# Substitutions in an antibody Fv against a ferritin/DPS domain protein

The target is a ferritin/DPS domain-containing protein from Rhodospirillaceae.

Target sequence: MSKRSNQDVATALGVLLADSYILALKTQNYHWNVVGSDFVQLHQLFGDQYEALSGAVDEVAERIRALGFPAPASFGEFTDRASVKSTAGHPPARDMITALRDDHLTVAKSAYAVIKAAESASDDSSADLATGRVTEHEKAAWMLTALLG

Starting Fv, numbered sequentially along each chain: VH: EVQLQESGPSLVKPSQTLSLTCSVTGDSVTSRYWSWIRKFPGNKLEYMGYINKGGSTTYHPSLKSRISITRDTSKNQYYLQLNSVTTEDTATYYCARKDGRYWGQGTSVTVSS VL: DIVLTQSPATLSVTPGDSVSLSCRASQSILPRLHWYQQKSHESPRLLIKYADIRVSGIPSRFSGSGSGTDFTLSINSVETEDFGMYFCQQDYGSPSTFGGGTKLEIK

Backbone model:
Amino acid sequence: MSKRSNQDVATALGVLLADSYILALKTQNYHWNVVGSDFVQLHQLFGDQYEALSGAVDEVAERIRALGFPAPASFGEFTDRASVKSTAGHPPARDMITALRDDHLTVAKSAYAVIKAAESASDDSSADLATGRVTEHEKAAWMLTALLG
Amino acid sequence: EVQLQESGPSLVKPSQTLSLTCSVTGDSVTSRYWSWIRKFPGNKLEYMGYINKGGSTTYHPSLKSRISITRDTSKNQYYLQLNSVTTEDTATYYCARKDGRYWGQGTSVTVSS
Amino acid sequence: DIVLTQSPATLSVTPGDSVSLSCRASQSILPRLHWYQQKSHESPRLLIKYADIRVSGIPSRFSGSGSGTDFTLSINSVETEDFGMYFCQQDYGSPSTFGGGTKLEIK
């Protein structure tokens, strides 16, 4: 496996890492700040999704390190790489749900990009990791969609 | 290099239990998801089920009452058990990694009196 | 169960021809559609995953496209080793299902 091919995988993982970290913080914001008649269910769901994203961040960053590259690890680097937008504020609960659903689908696209890079590099381990991320993000998006009725 | 190999009987009588073994080398039965798929006469494929990294299973609903997929981590093997077979269970049985990348060679099983 | 309908059932071509094989899902399955080749007396070989991602080691003449319900496997300039059966598979819904297959045969 060439160093250039590993670099392409690490670059794609860097985008996935940035997206995952920003989405984790955004999910945590909504976990803290959600209000309304569905508070108990949303507080729990957002908390669970935040915990899952926190674990994913570590796993993705460590895969970048295993490929021999530094993991991006600053808010500036994450903002520069991410497709998920970092937003301030405390929208109504329904808008929180919609935003998180859309963001999970955005991160799933970043995970598909890792799969494509990993296949070009014959990197079975990175492809497996990213396939798992696709599955988890699509599941999260489905659960959030179900809340919207 | 990841390799999978099915083993088990080629002939099973109706009402008996079909038991197959998949031996995995080059990968761990606890680090991936592992599947059983069968191909009927006439080239029809059926996804029978899989076992995940943690050992939890998911089965085709039509098989759920008589299928069991298990593993032995010390032998790096996973297993198919299909109870109460009929002639309609005659097929070539494959073990495969769930991502579809690696398959066993397939084992032909005939269910006949 | 999500039904995958493959067409045509048989496709007869001369080496060098370019062909397209169709797989249609009974509902939207996102890009969770995979393509396999199976030659006589061999195990299935994964060609394309997630509709358009070519698996490592698969020749560039194979490509996939589509999303939702309509998916296509394309083979640019068919070679003699390409003849055999082609199956699509979805893993969006449970259970995972396969199409009925397209036989690619020499004219």

All structures and binding effects described here are computed predictions, not measurements.

## Heavy-chain CDR-H1 and CDR-H2, and the light-chain framework

Heavy-chain R32I with light-chain K49G is predicted to be strongly deleterious. In the starting baseline, R32 forms salt bridges with target D124 and D128, and K49 with target E119. The mutant cannot be placed reliably, plausibly for want of those charges, though either substitution could be responsible.

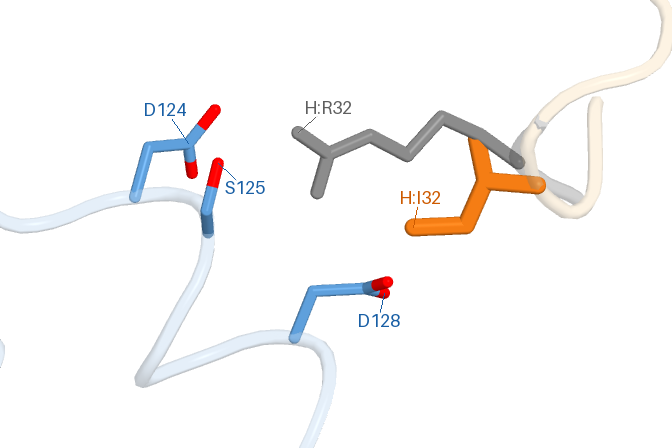
Heavy-chain R32I overlaid on the earlier pose, with the old side chain gray, the new one orange, and target D124, S125 and D128 blue. In every panel, a dashed line is a polar contact in that particular model; a bond that most other predictions lack is treated as absent in the text.

Heavy-chain N52D is predicted to be neutral. Neither side chain keeps a contact with the target, and the baseline stands.

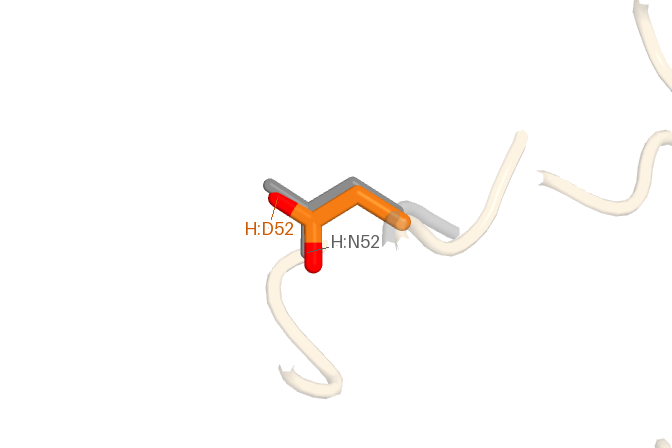
Heavy-chain N52D, with no target residue near enough to draw.

## Light-chain loops around target Y112

Heavy-chain T57A with light-chain Y50F is predicted to improve binding, and becomes the baseline. Y50 lies against target Y112 and I115; F50 keeps both and adds T131. Shedding the hydroxyl may suit this largely nonpolar helical patch. Heavy-chain position 57 makes no lasting target contact, but its contribution cannot be excluded.

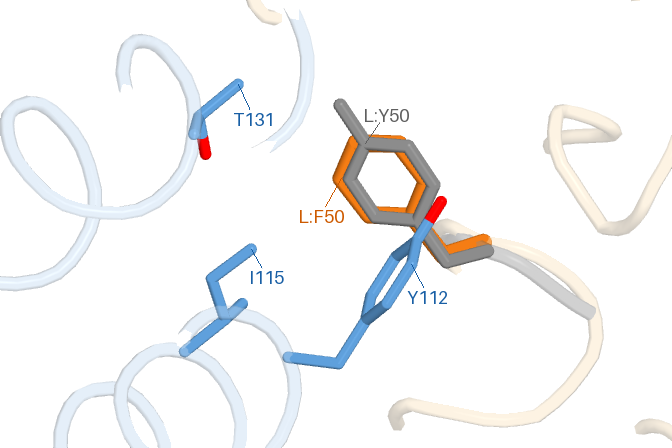
Light-chain Y50F with target Y112, I115 and T131.

The light-chain F50W mutant is predicted to bind far worse. The phenyl ring's packing gives way to an uncertain binding mode, suggesting that an indole is too bulky here.

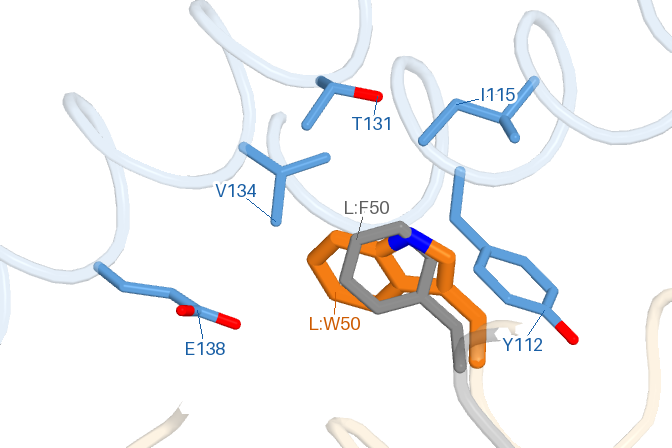
Light-chain F50W with target Y112, I115, T131, V134 and E138.

Light-chain P31R is predicted to be beneficial and is carried forward. Both residues rest on target Y112, but arginine's long stem and flat guanidinium may cover the ring better. Elsewhere, an unfavorable approach of heavy-chain D27 to target D124 disappears.

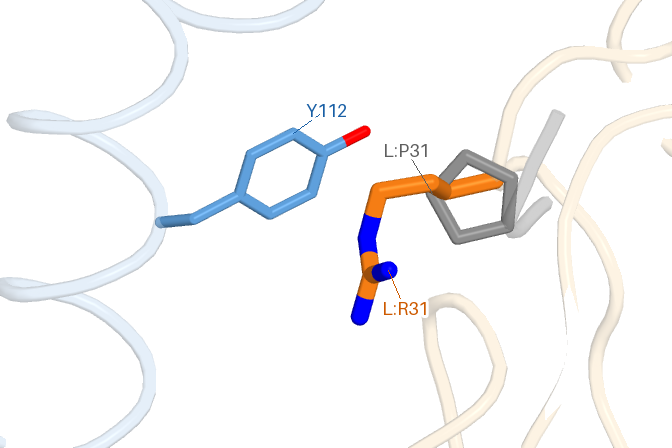
Light-chain P31R with target Y112.

Heavy-chain R101H with light-chain F50L is predicted to impair binding severely. R101 had formed a salt bridge with target E119, and F50 had covered the nonpolar patch; now no convincing complex emerges. Histidine is mostly uncharged and leucine lacks a flat ring, so either could be at fault.

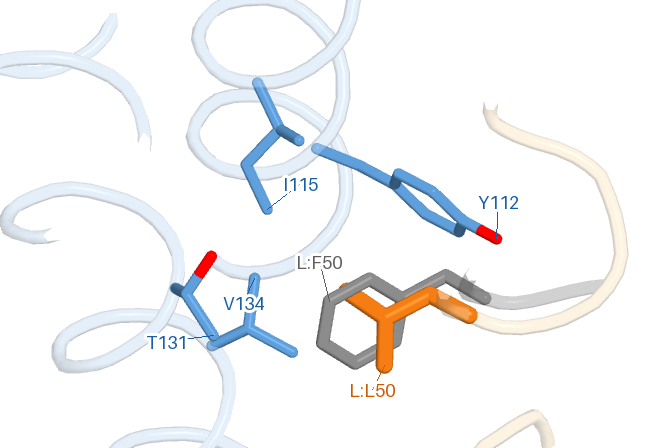
Light-chain F50L with target Y112, I115, T131 and V134.

Light-chain F50Y/D91S is predicted to bind much worse. Tyrosine retains the ring's partners, position 91 has no persistent target contact either way, and heavy-chain R32 stops packing against target D128. These changes hardly explain so large a drop; D91 might support the loop structure.

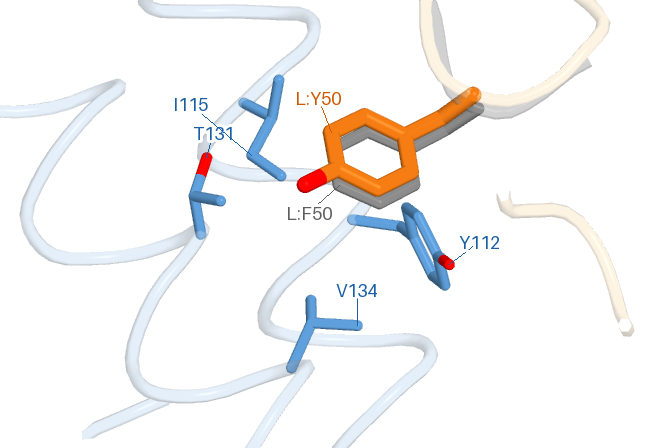
Light-chain F50Y with target Y112, I115, T131 and V134.

Light-chain R31N is predicted to be highly deleterious. With arginine gone from target Y112, the Fv has no dependable placement. Proline and arginine both offer aliphatic surface, which the short, polar asparagine may be unable to match.

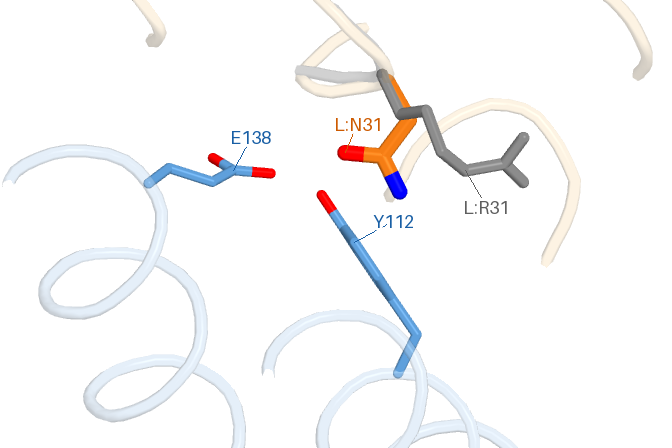
Light-chain R31N overlaid on the earlier pose, with target Y112 and E138.

## CDR-L2 and the surface around target E119

Heavy-chain Y33D with light-chain S56R is predicted to bind better, and both substitutions join the baseline. S56 hydrogen-bonded to target S122 and made a backbone hydrogen bond with E119. R56 keeps the backbone bond, lies against both residues, and forms salt bridges with target E119 and D124. Meanwhile, heavy-chain R32 loses its bridges to D124 and D128. The new ion pairs probably drive the gain, since position 33 has no steady partner on the target, but the substitutions are not separated here.

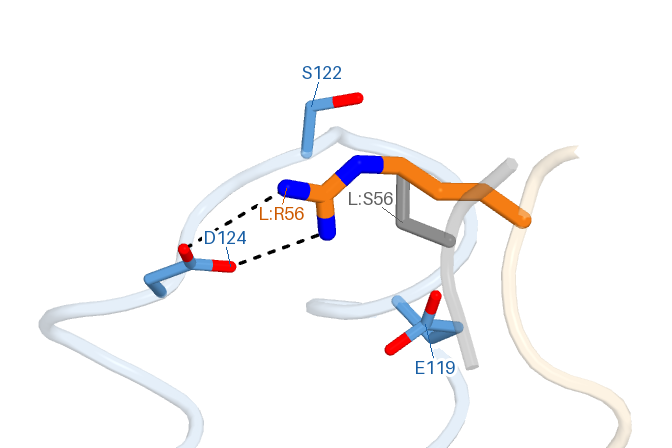
Light-chain S56R with target E119, S122 and D124.

Light-chain F50Y/R56S is predicted to impair binding. The ring keeps its partners, while serine trades the salt bridges for its old hydrogen bond to target S122. Heavy-chain R32 regains target D124, but heavy-chain D27 also approaches that like charge. This supports F50 and R56 as a pair.

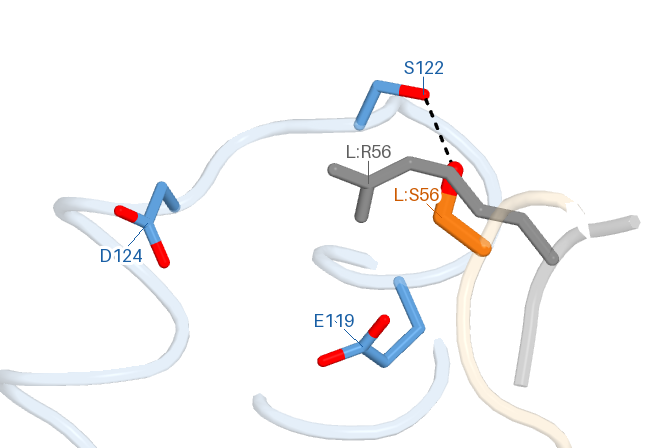
Light-chain R56S with target E119, S122 and D124.

For heavy-chain R32K with light-chain I53R, binding is predicted to be far worse. R32 only grazes target D124 and S125 in this baseline, whereas I53 nestles against target I115, K116 and E119. The mutant's pose is unreliable. Arginine may crowd that site or repel K116, though R32K could contribute.

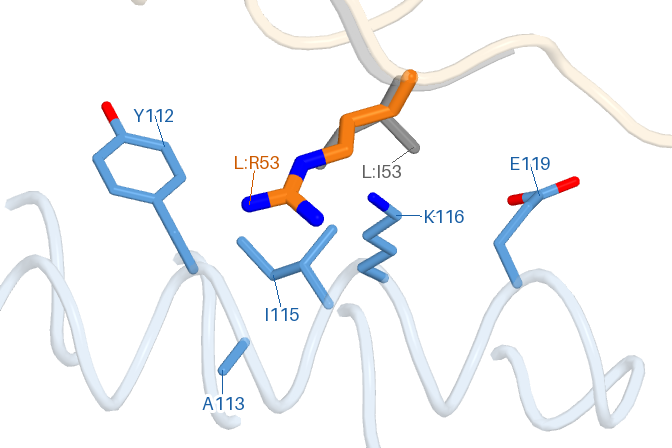
Light-chain I53R overlaid on the earlier pose, with target Y112, A113, I115, K116 and E119.

Light-chain F50N is predicted to be strongly deleterious. Of the ring's partners, asparagine merely brushes target T131. The Fv shifts, separating heavy-chain K53 from target D128, and light-chain L30 and R32 from target E138. The ring therefore seems to position the wider interface.

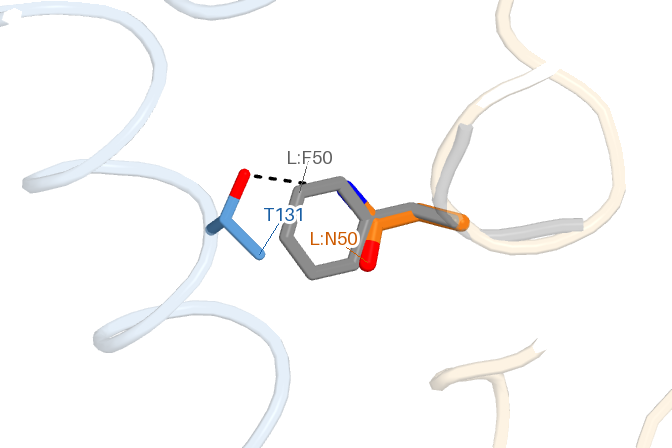
Light-chain F50N, with the old binder overlaid on the new pose and target T131 drawn.

## Heavy-chain arginines near target D124

Heavy-chain R32L with light-chain L30R is predicted to be neutral, and is not kept. Leucine replaces a glancing contact with packing against target D128, while R30 leans on target E138 as L30 did, without forming a salt bridge. Both sites may tolerate these residues, or the effects may cancel.

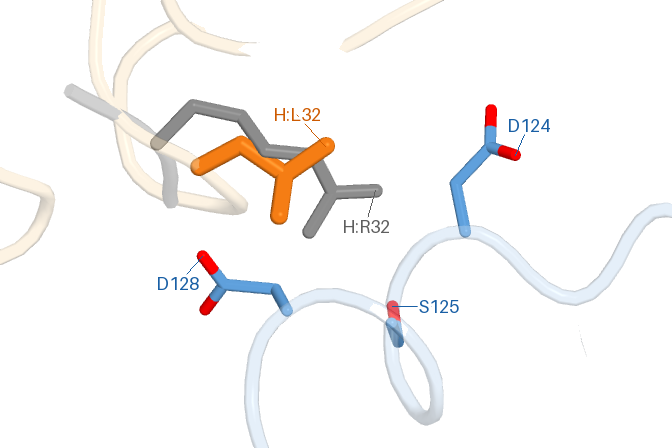
Heavy-chain R32L with target D124, S125 and D128.

The heavy-chain R32H/R97N mutant is predicted to bind much worse. Neither new residue holds the target, and target D124 loses its salt bridges to both heavy-chain R97 and R101. Light-chain R56 also stops packing against target E119. Relief of the repulsion between heavy-chain D99 and D124 apparently cannot compensate.

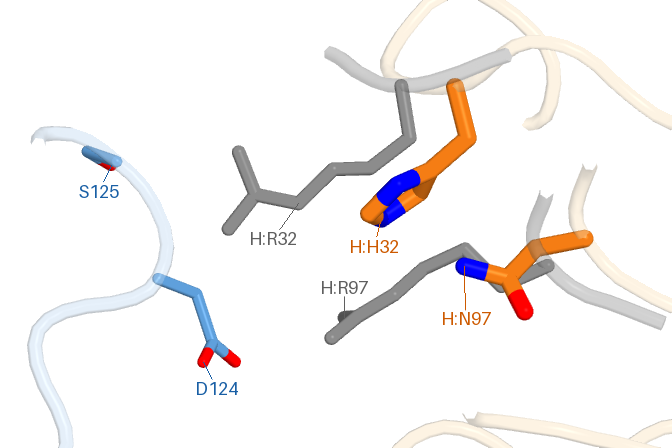
Heavy-chain R32H/R97N with target D124 and S125.

On its own, heavy-chain R32N is predicted to be deleterious. Only faint contacts with target D124 and S125 are lost, which explains little. A longer side chain or a positive charge may help beside this acidic surface, so the preceding result cannot be assigned wholly to R97N.

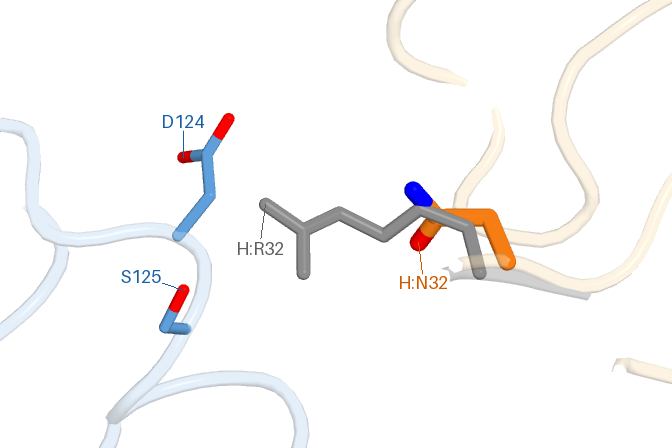
Heavy-chain R32N with target D124 and S125.

Heavy-chain R101E is predicted to impair binding. Salt bridges to target E119 and D124 become close approaches between like charges, and light-chain R56 loses its bridge to D124. Heavy-chain R32 picks up D124 again, perhaps softening the cost of the charge reversal.

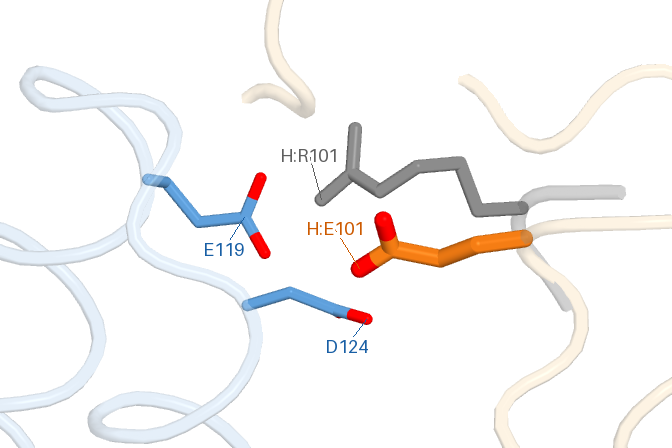
Heavy-chain R101E with target E119 and D124.

## The whole interface

The best design carries heavy-chain Y33D/T57A and light-chain P31R/Y50F/S56R. It is predicted to bind far better than the starting Fv, with a confidently modelled interface.

Final sequence: VH: EVQLQESGPSLVKPSQTLSLTCSVTGDSVTSRDWSWIRKFPGNKLEYMGYINKGGSATYHPSLKSRISITRDTSKNQYYLQLNSVTTEDTATYYCARKDGRYWGQGTSVTVSS VL: DIVLTQSPATLSVTPGDSVSLSCRASQSILRRLHWYQQKSHESPRLLIKFADIRVRGIPSRFSGSGSGTDFTLSINSVETEDFGMYFCQQDYGSPSTFGGGTKLEIK

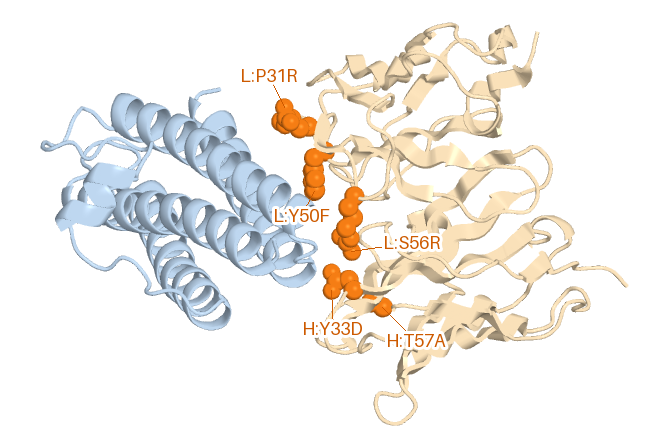
The final complex, with the target pale blue, the binder pale orange, and side chains that differ from the start as orange spheres.

The predictions favor positive side chains facing the target's acidic residues. Heavy-chain R97 and R101 and light-chain K49 and R56 surround target E119 and D124. Heavy-chain K53 pairs with target D128, and light-chain R32 pairs with target E138 while hydrogen-bonding to T135.

They also favor well-fitted packing around target Y112 and I115. On the light chain, that means a phenyl-sized ring at position 50, arginine at 31, and probably a compact hydrophobic residue such as isoleucine at 53.

The changes to avoid, by these predictions, are a larger ring at light-chain 50, asparagine at light-chain 31 or 50 or heavy-chain 32, and an acid at heavy-chain 101. Extra positive charge is no general recipe: it appears useful where the side chain can reach a carboxylate or lie against an aromatic ring without disturbing existing packing.